The target was a DUF4873 domain-containing protein.

Target sequence: MSGMGDDEEEYHGSATLVAGGVEAEVEAHLAGRFDPLVGAYRWVGRVSADPAADAAYRSGDTRVLLRTPGGHEGAGTLTETNVWGGYRVVGTGAPPFAVPEVALDED

Starting nanobody, numbered sequentially along the chain: QVQLQESGGGLVQAGGSLRLSCAASGNLSSFGNVGWYRQAPGKERELVASIDSFGATNYADSVKGRFTISRDNAKNTVYLQMNSLKPEDTAVYYCAAEPKFTLESLYDGSEELVYWGQGTQVTVSS

Backbone model:
Amino acid sequence: MSGMGDDEEEYHGSATLVAGGVEAEVEAHLAGRFDPLVGAYRWVGRVSADPAADAAYRSGDTRVLLRTPGGHEGAGTLTETNVWGGYRVVGTGAPPFAVPEVALDED
Amino acid sequence: QVQLQESGGGLVQAGGSLRLSCAASGNLSSFGNVGWYRQAPGKERELVASIDSFGATNYADSVKGRFTISRDNAKNTVYLQMNSLKPEDTAVYYCAAEPKFTLESLYDGSEELVYWGQGTQVTVSS
């Protein structure tokens, strides 16, 4: 319970966004933590504007994949656009960045 | 408080060029996205160009290939180079900037604060 704010993991940098089968390089600011109320790792973030994400979002197919340079990959969903044409992205489970293997099996 | 001041607008003939500047009162490196919107009379405000803290750019289809956005964090200034201007580019141009995200705002989905300038008129005559 304690140290929840101190145990957050984040990534800020380049990422590969896969939307509608199209890969694009975006700026991503991602963060995540284990959520004990849900019982799962949750991650959130924001990606910069990209035409492939725009097309996917407008078509209603909001599922995306994010990949970061460390080889980590996470599936997420585009949930909101912003005034810059970018998107908020959310996911549950494996995040697209490194997570220490601590307390993942708490049951 | 953050204040944004646009300059460089004016009257120009079609085919001409203008360079808009937006000076920020705070440290520009503390902003995530910065960019330009425009609004013609009777129309909705539309995104023209934006640039993020990595330098990734986004342009409206109507200006792509003619306009170039850049940012100079050392000078606290965002620029919009507008070439091959057309009468339909006539509008008030607004500078906009947002603070970088915090971890708290990422988790909470809090509304993003966006700062706007006062606007500068660009008029393109035929």

Nothing was measured in a lab: the structures were computed, and each effect was judged from the predicted interface.

## Trial 1: V34G and Y107H

We began with V34G in CDR1 and Y107H in CDR3, a pair predicted to destabilize the complex. V34 had only grazed target W84, while Y107 had rested against target R33. The variant could not be placed reliably, and either mutation could have been responsible. The starting design remained the running best.

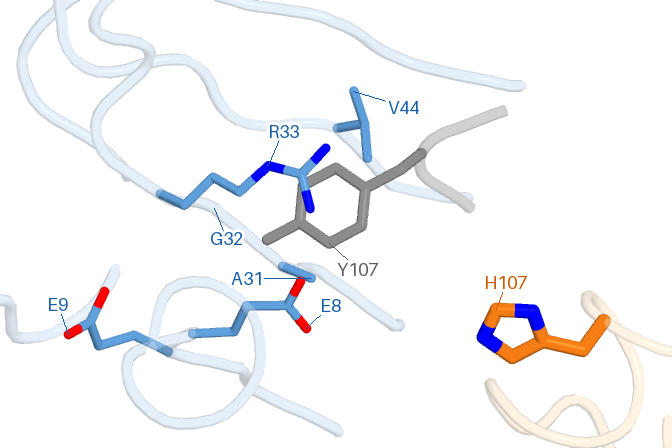
Y107H is overlaid on the earlier pose near target A31, R33 and V44, with the old side chain gray, the new one orange and target residues blue. Dashes in these pictures mark polar contacts in a single prediction; only those that persist from model to model count as bonds in the text.

## Trial 2: F54G

F54G, in CDR2, was expected to hurt. The phenylalanine had covered target H12, G13 and E27, and without it no convincing pose emerged. Target G13 has no side chain, so it probably offered a flat spot for a ring, which a binder glycine could not cover.

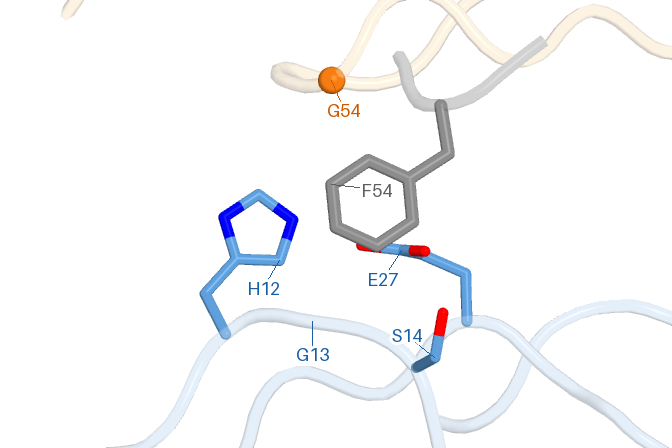
F54G is shown beside target H12, G13 and E27.

## Trial 3: G35R and L106S

Next came G35R in CDR1 with L106S in CDR3, together predicted to destabilize the complex. G35 had sat at the edge of target W84. L106 had packed against target V44 and G45, its backbone hydrogen-bonded to target R88. The new pose was uncertain, leaving crowding by arginine and lost leucine packing both plausible.

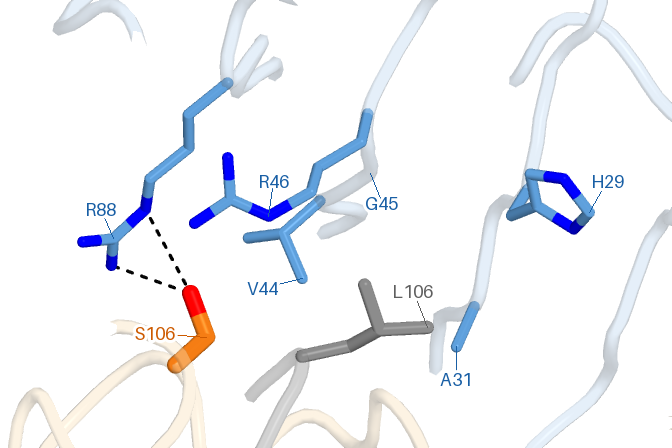
L106S appears among target V44, G45 and R88.

## Trial 4: S53R and F54Q

Two CDR2 mutations, S53R and F54Q, were expected to hurt. S53 had merely brushed target H12, whereas F54 had lain across H12, G13 and E27. No reliable pose resulted. Losing the ring would fit trial 2, though the arginine may have contributed.

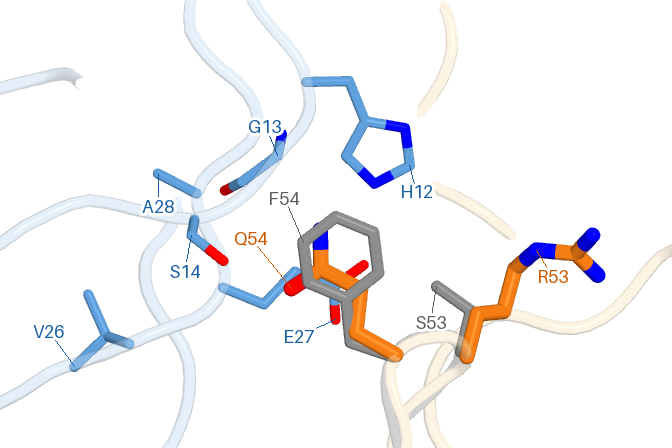
S53R and F54Q are overlaid on the earlier pose near target H12, G13 and E27.

## Trial 5: D52T and A56F

D52T and A56F, also in CDR2, were predicted to stabilize the complex greatly, and this design became the running best. D52 had held a negative charge near the target's negative E27. Neutral threonine instead hydrogen-bonded to that glutamate and packed against it. A56 had made no lasting contact, but phenylalanine lay along the target strand at E25, V26 and E27.

Hydrogen bonds also appeared between binder S50 and the target's W84 backbone, and between the binder's F54 backbone and target E27. Relieved repulsion and added packing probably both mattered, but neither mutation was tried alone.

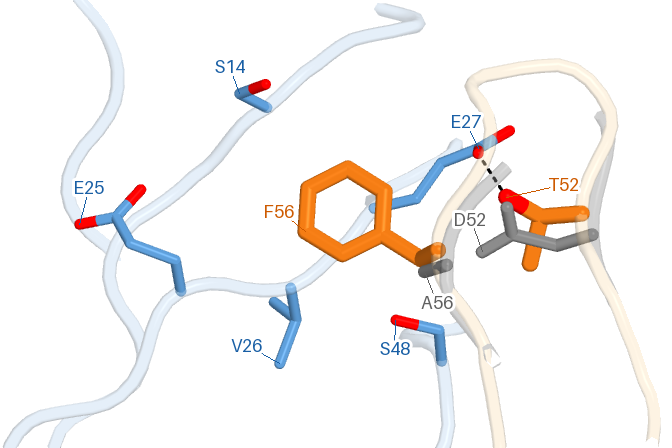
D52T and A56F are shown with target E25, V26 and E27.

## Trial 6: G35L

On that new background, G35L in CDR1 was expected to hurt badly. Glycine had just reached target W84, and the leucine variant had no dependable pose. Taken with the earlier arginine variant, this suggested little room for a large side chain here.

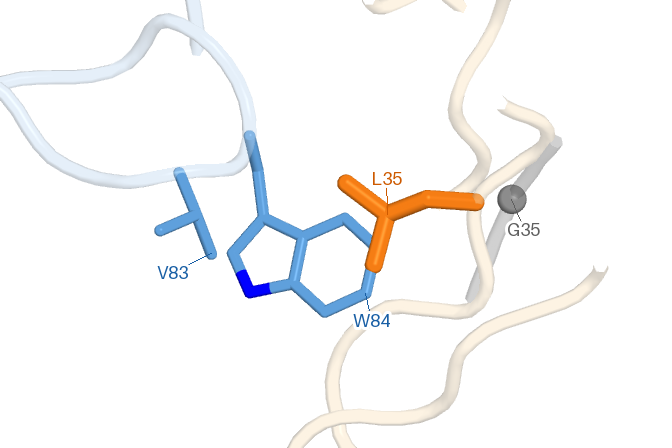
G35L is overlaid on the earlier pose beside target V83 and W84.

## Trial 7: S53N

The prediction for S53N in CDR2 was essentially unchanged, so serine stayed. Its hydrogen bond to target E27 gave way to glancing contacts with H12 and E27. Meanwhile, binder E112 gained packing against target N82 and a hydrogen bond to the V83 backbone. Either these compensated, or the serine's bond mattered little.

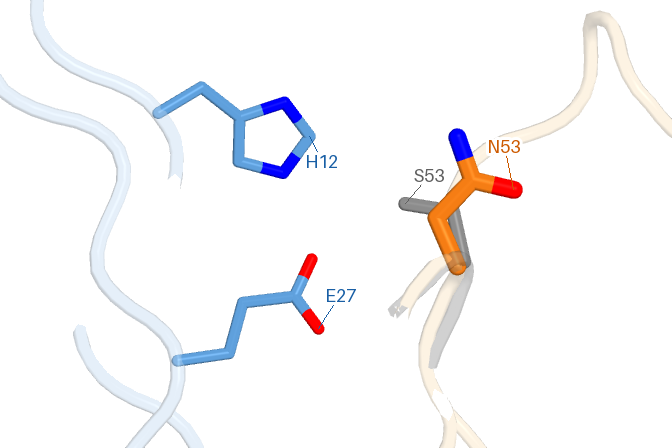
S53N is shown with target H12 and E27.

## Trial 8: S50L and L106D

Combining S50L in CDR2 with L106D in CDR3 was predicted to destabilize the complex severely. S50 had nestled against target W84 and hydrogen-bonded to its backbone, while L106 had contacted target H29, L30 and G45. The variant's placement was unreliable. Leucine cannot replace a hydroxyl's hydrogen bond, and aspartate is costly to bury, so either could have done the damage.

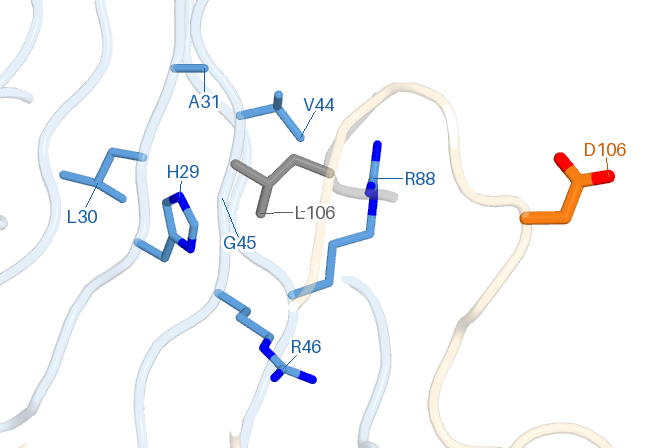
L106D is overlaid on the earlier pose near target H29, L30, G45 and R88.

## Trial 9: N33M

N33M, in CDR1, was expected to hurt a great deal. Like asparagine, methionine packed against target W84, and binder V114 gained contact with target V83. However, the two additional hydrogen bonds from trial 5 disappeared, as did binder F56's contact with target E25. Perhaps the longer side chain nudged CDR2 out of position.

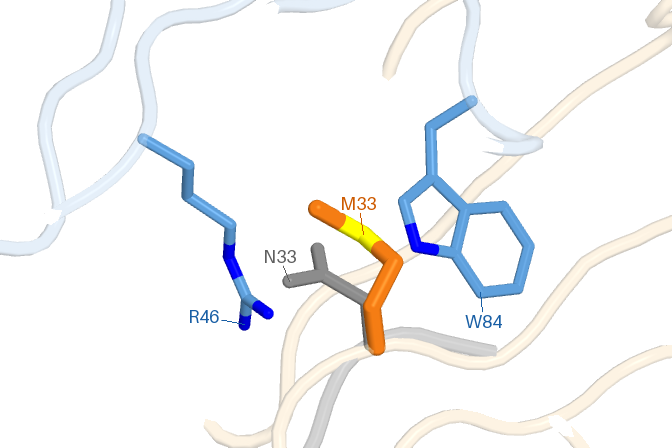
N33M is shown near target R46 and W84, with the old binder overlaid on the new pose.

## Trial 10: G55N and F56V

A large destabilization was predicted for G55N with F56V in CDR2. G55 had skimmed target E27, and F56 had spanned E25 through E27. With no trustworthy new pose, the cause stayed open: valine may have been too short, or the loop may have needed glycine's flexibility.

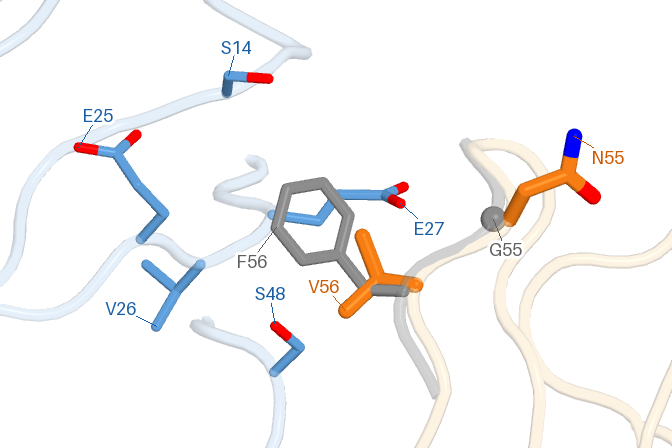
G55N and F56V are overlaid on the earlier pose along target E25, V26 and E27.

## Trial 11: L106G

On its own, L106G in CDR3 was expected to hurt. Leucine's packing against target H29, L30 and G45 vanished, and its backbone hydrogen bond to target R88 faded to a light touch. Binder Y107 also lost contact with target A31. The leucine apparently both filled space and steadied the surrounding loop.

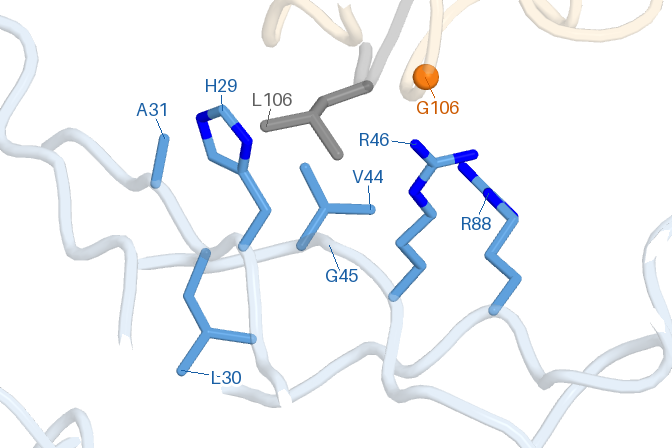
L106G appears with target H29, L30, G45 and R88.

## Trial 12: Y107W

Y107W, in CDR3, was predicted to stabilize the complex and was carried forward. Tyrosine had contacted target A31 and V44 and hydrogen-bonded to the G32 backbone. Tryptophan spread across target A31, G32, R33, R42, W43 and V44 and hydrogen-bonded to E8. Its larger ring system probably covered these strands better. Binder E112 also regained a salt bridge with target R46.

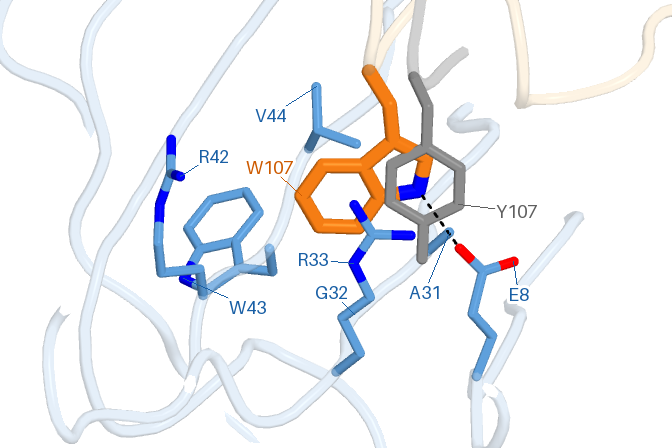
Y107W is shown among target E8, A31, R33, R42 and V44.

## Trial 13: F101P

F101P, in CDR3, was expected to help, and it joined the running best. Proline touched target H29 and R46, just as phenylalanine had. Elsewhere, the binder lost S50's hydrogen bond to target W84, W107's contact with target W43 and E112's salt bridge to target R46. The contacts therefore did not explain the gain, though proline may have stiffened the loop in a useful shape.

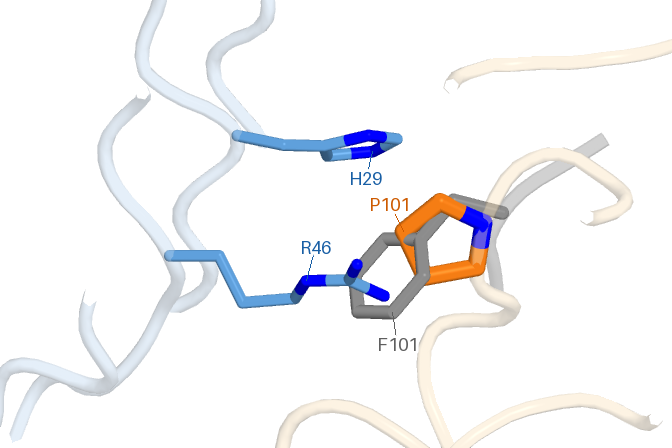
F101P is shown beside target H29 and R46.

## Trial 14: W107F

W107F in CDR3 made little predicted difference, and tryptophan was retained. Phenylalanine gave up the hydrogen bond to target E8 and the contact with R42, but kept the remaining packing and the backbone bond to target R88. Binder L106 also reached target A31. Aromatic coverage seemed more important than the bond to E8.

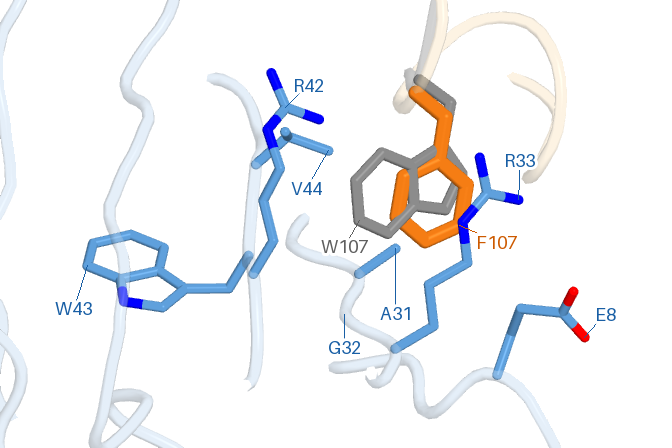
W107F appears among target E8, A31, R33, R42 and V44.

## Trial 15: A96V

A96V, in CDR3, was expected neither to help nor to hurt, and was not kept. Both side chains leaned on target W84, suggesting room for a slightly larger nonpolar group. Binder S50 recovered its hydrogen bond to the target's W84 backbone, while binder L106 traded target G45 and R46 for A31.

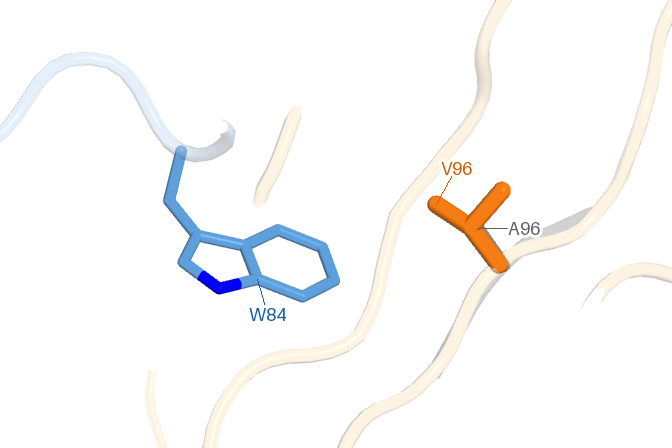
A96V is shown next to target W84.

## Trial 16: N33D and V34M

With N33D and V34M in CDR1, predicted stability stayed about level, and the running best stood. Aspartate preserved the packing against target W84 and added a salt bridge to target R46, while position 34 still only grazed W84. Binder S50 regained its hydrogen bond and L106 shifted its contacts, but the bonds from binder S53 to target E27 and from binder E98 to target W84 disappeared. Gains and losses may have cancelled.

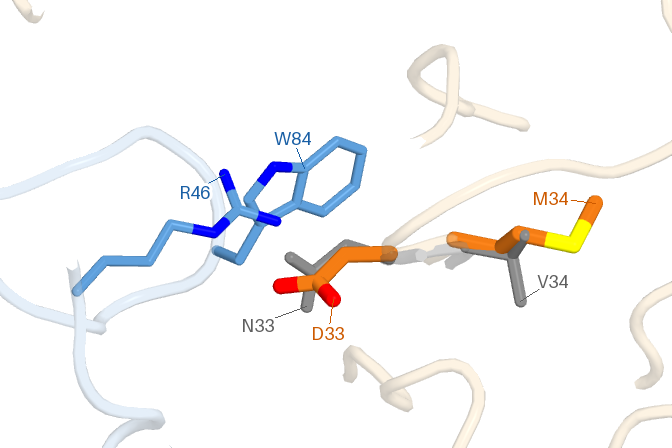
N33D and V34M are shown with target R46 and W84.

## The resulting design

The overall best came from trial 13. It carried D52T, A56F, F101P and Y107W, and was predicted to form a far more stable complex than the starting nanobody.

Final sequence: QVQLQESGGGLVQAGGSLRLSCAASGNLSSFGNVGWYRQAPGKERELVASITSFGFTNYADSVKGRFTISRDNAKNTVYLQMNSLKPEDTAVYYCAAEPKPTLESLWDGSEELVYWGQGTQVTVSS

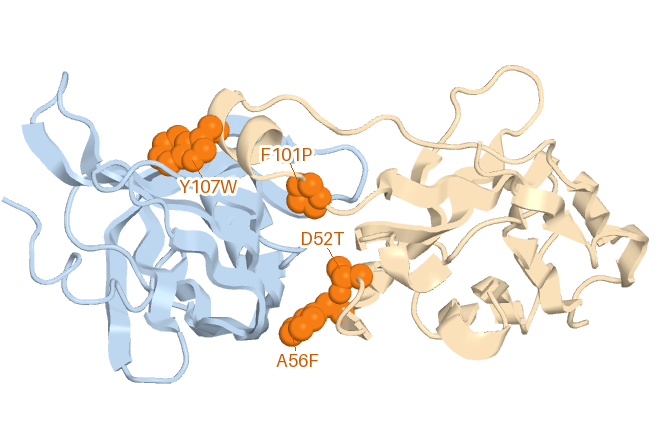
The whole final complex shows the target in pale blue and the binder in pale orange, with side chains that differ from the start as orange spheres.

So what did this target want? Along its E25 to E27 strand, the predictions favored a neutral hydrogen-bonding threonine at binder position 52 together with phenylalanine at 56, while keeping binder F54 over target H12 and G13. In CDR3, they favored proline at 101, hydrophobic leucine at 106, and tryptophan or phenylalanine at 107 to cover the target around A31, R33 and V44.

Target W84 stayed surrounded by binder N33, L47, S50, A96 and E98, with E98 also pairing with target R46. Modest changes there, such as valine at 96 or aspartate at 33 alongside V34M, appeared tolerable. The predictions argued against bulk at binder position 35, methionine at 33, and stripping away the side chains at 54 or 106. Less certainly, since these came from paired mutations, they also argued against a negative charge at 52 or 106.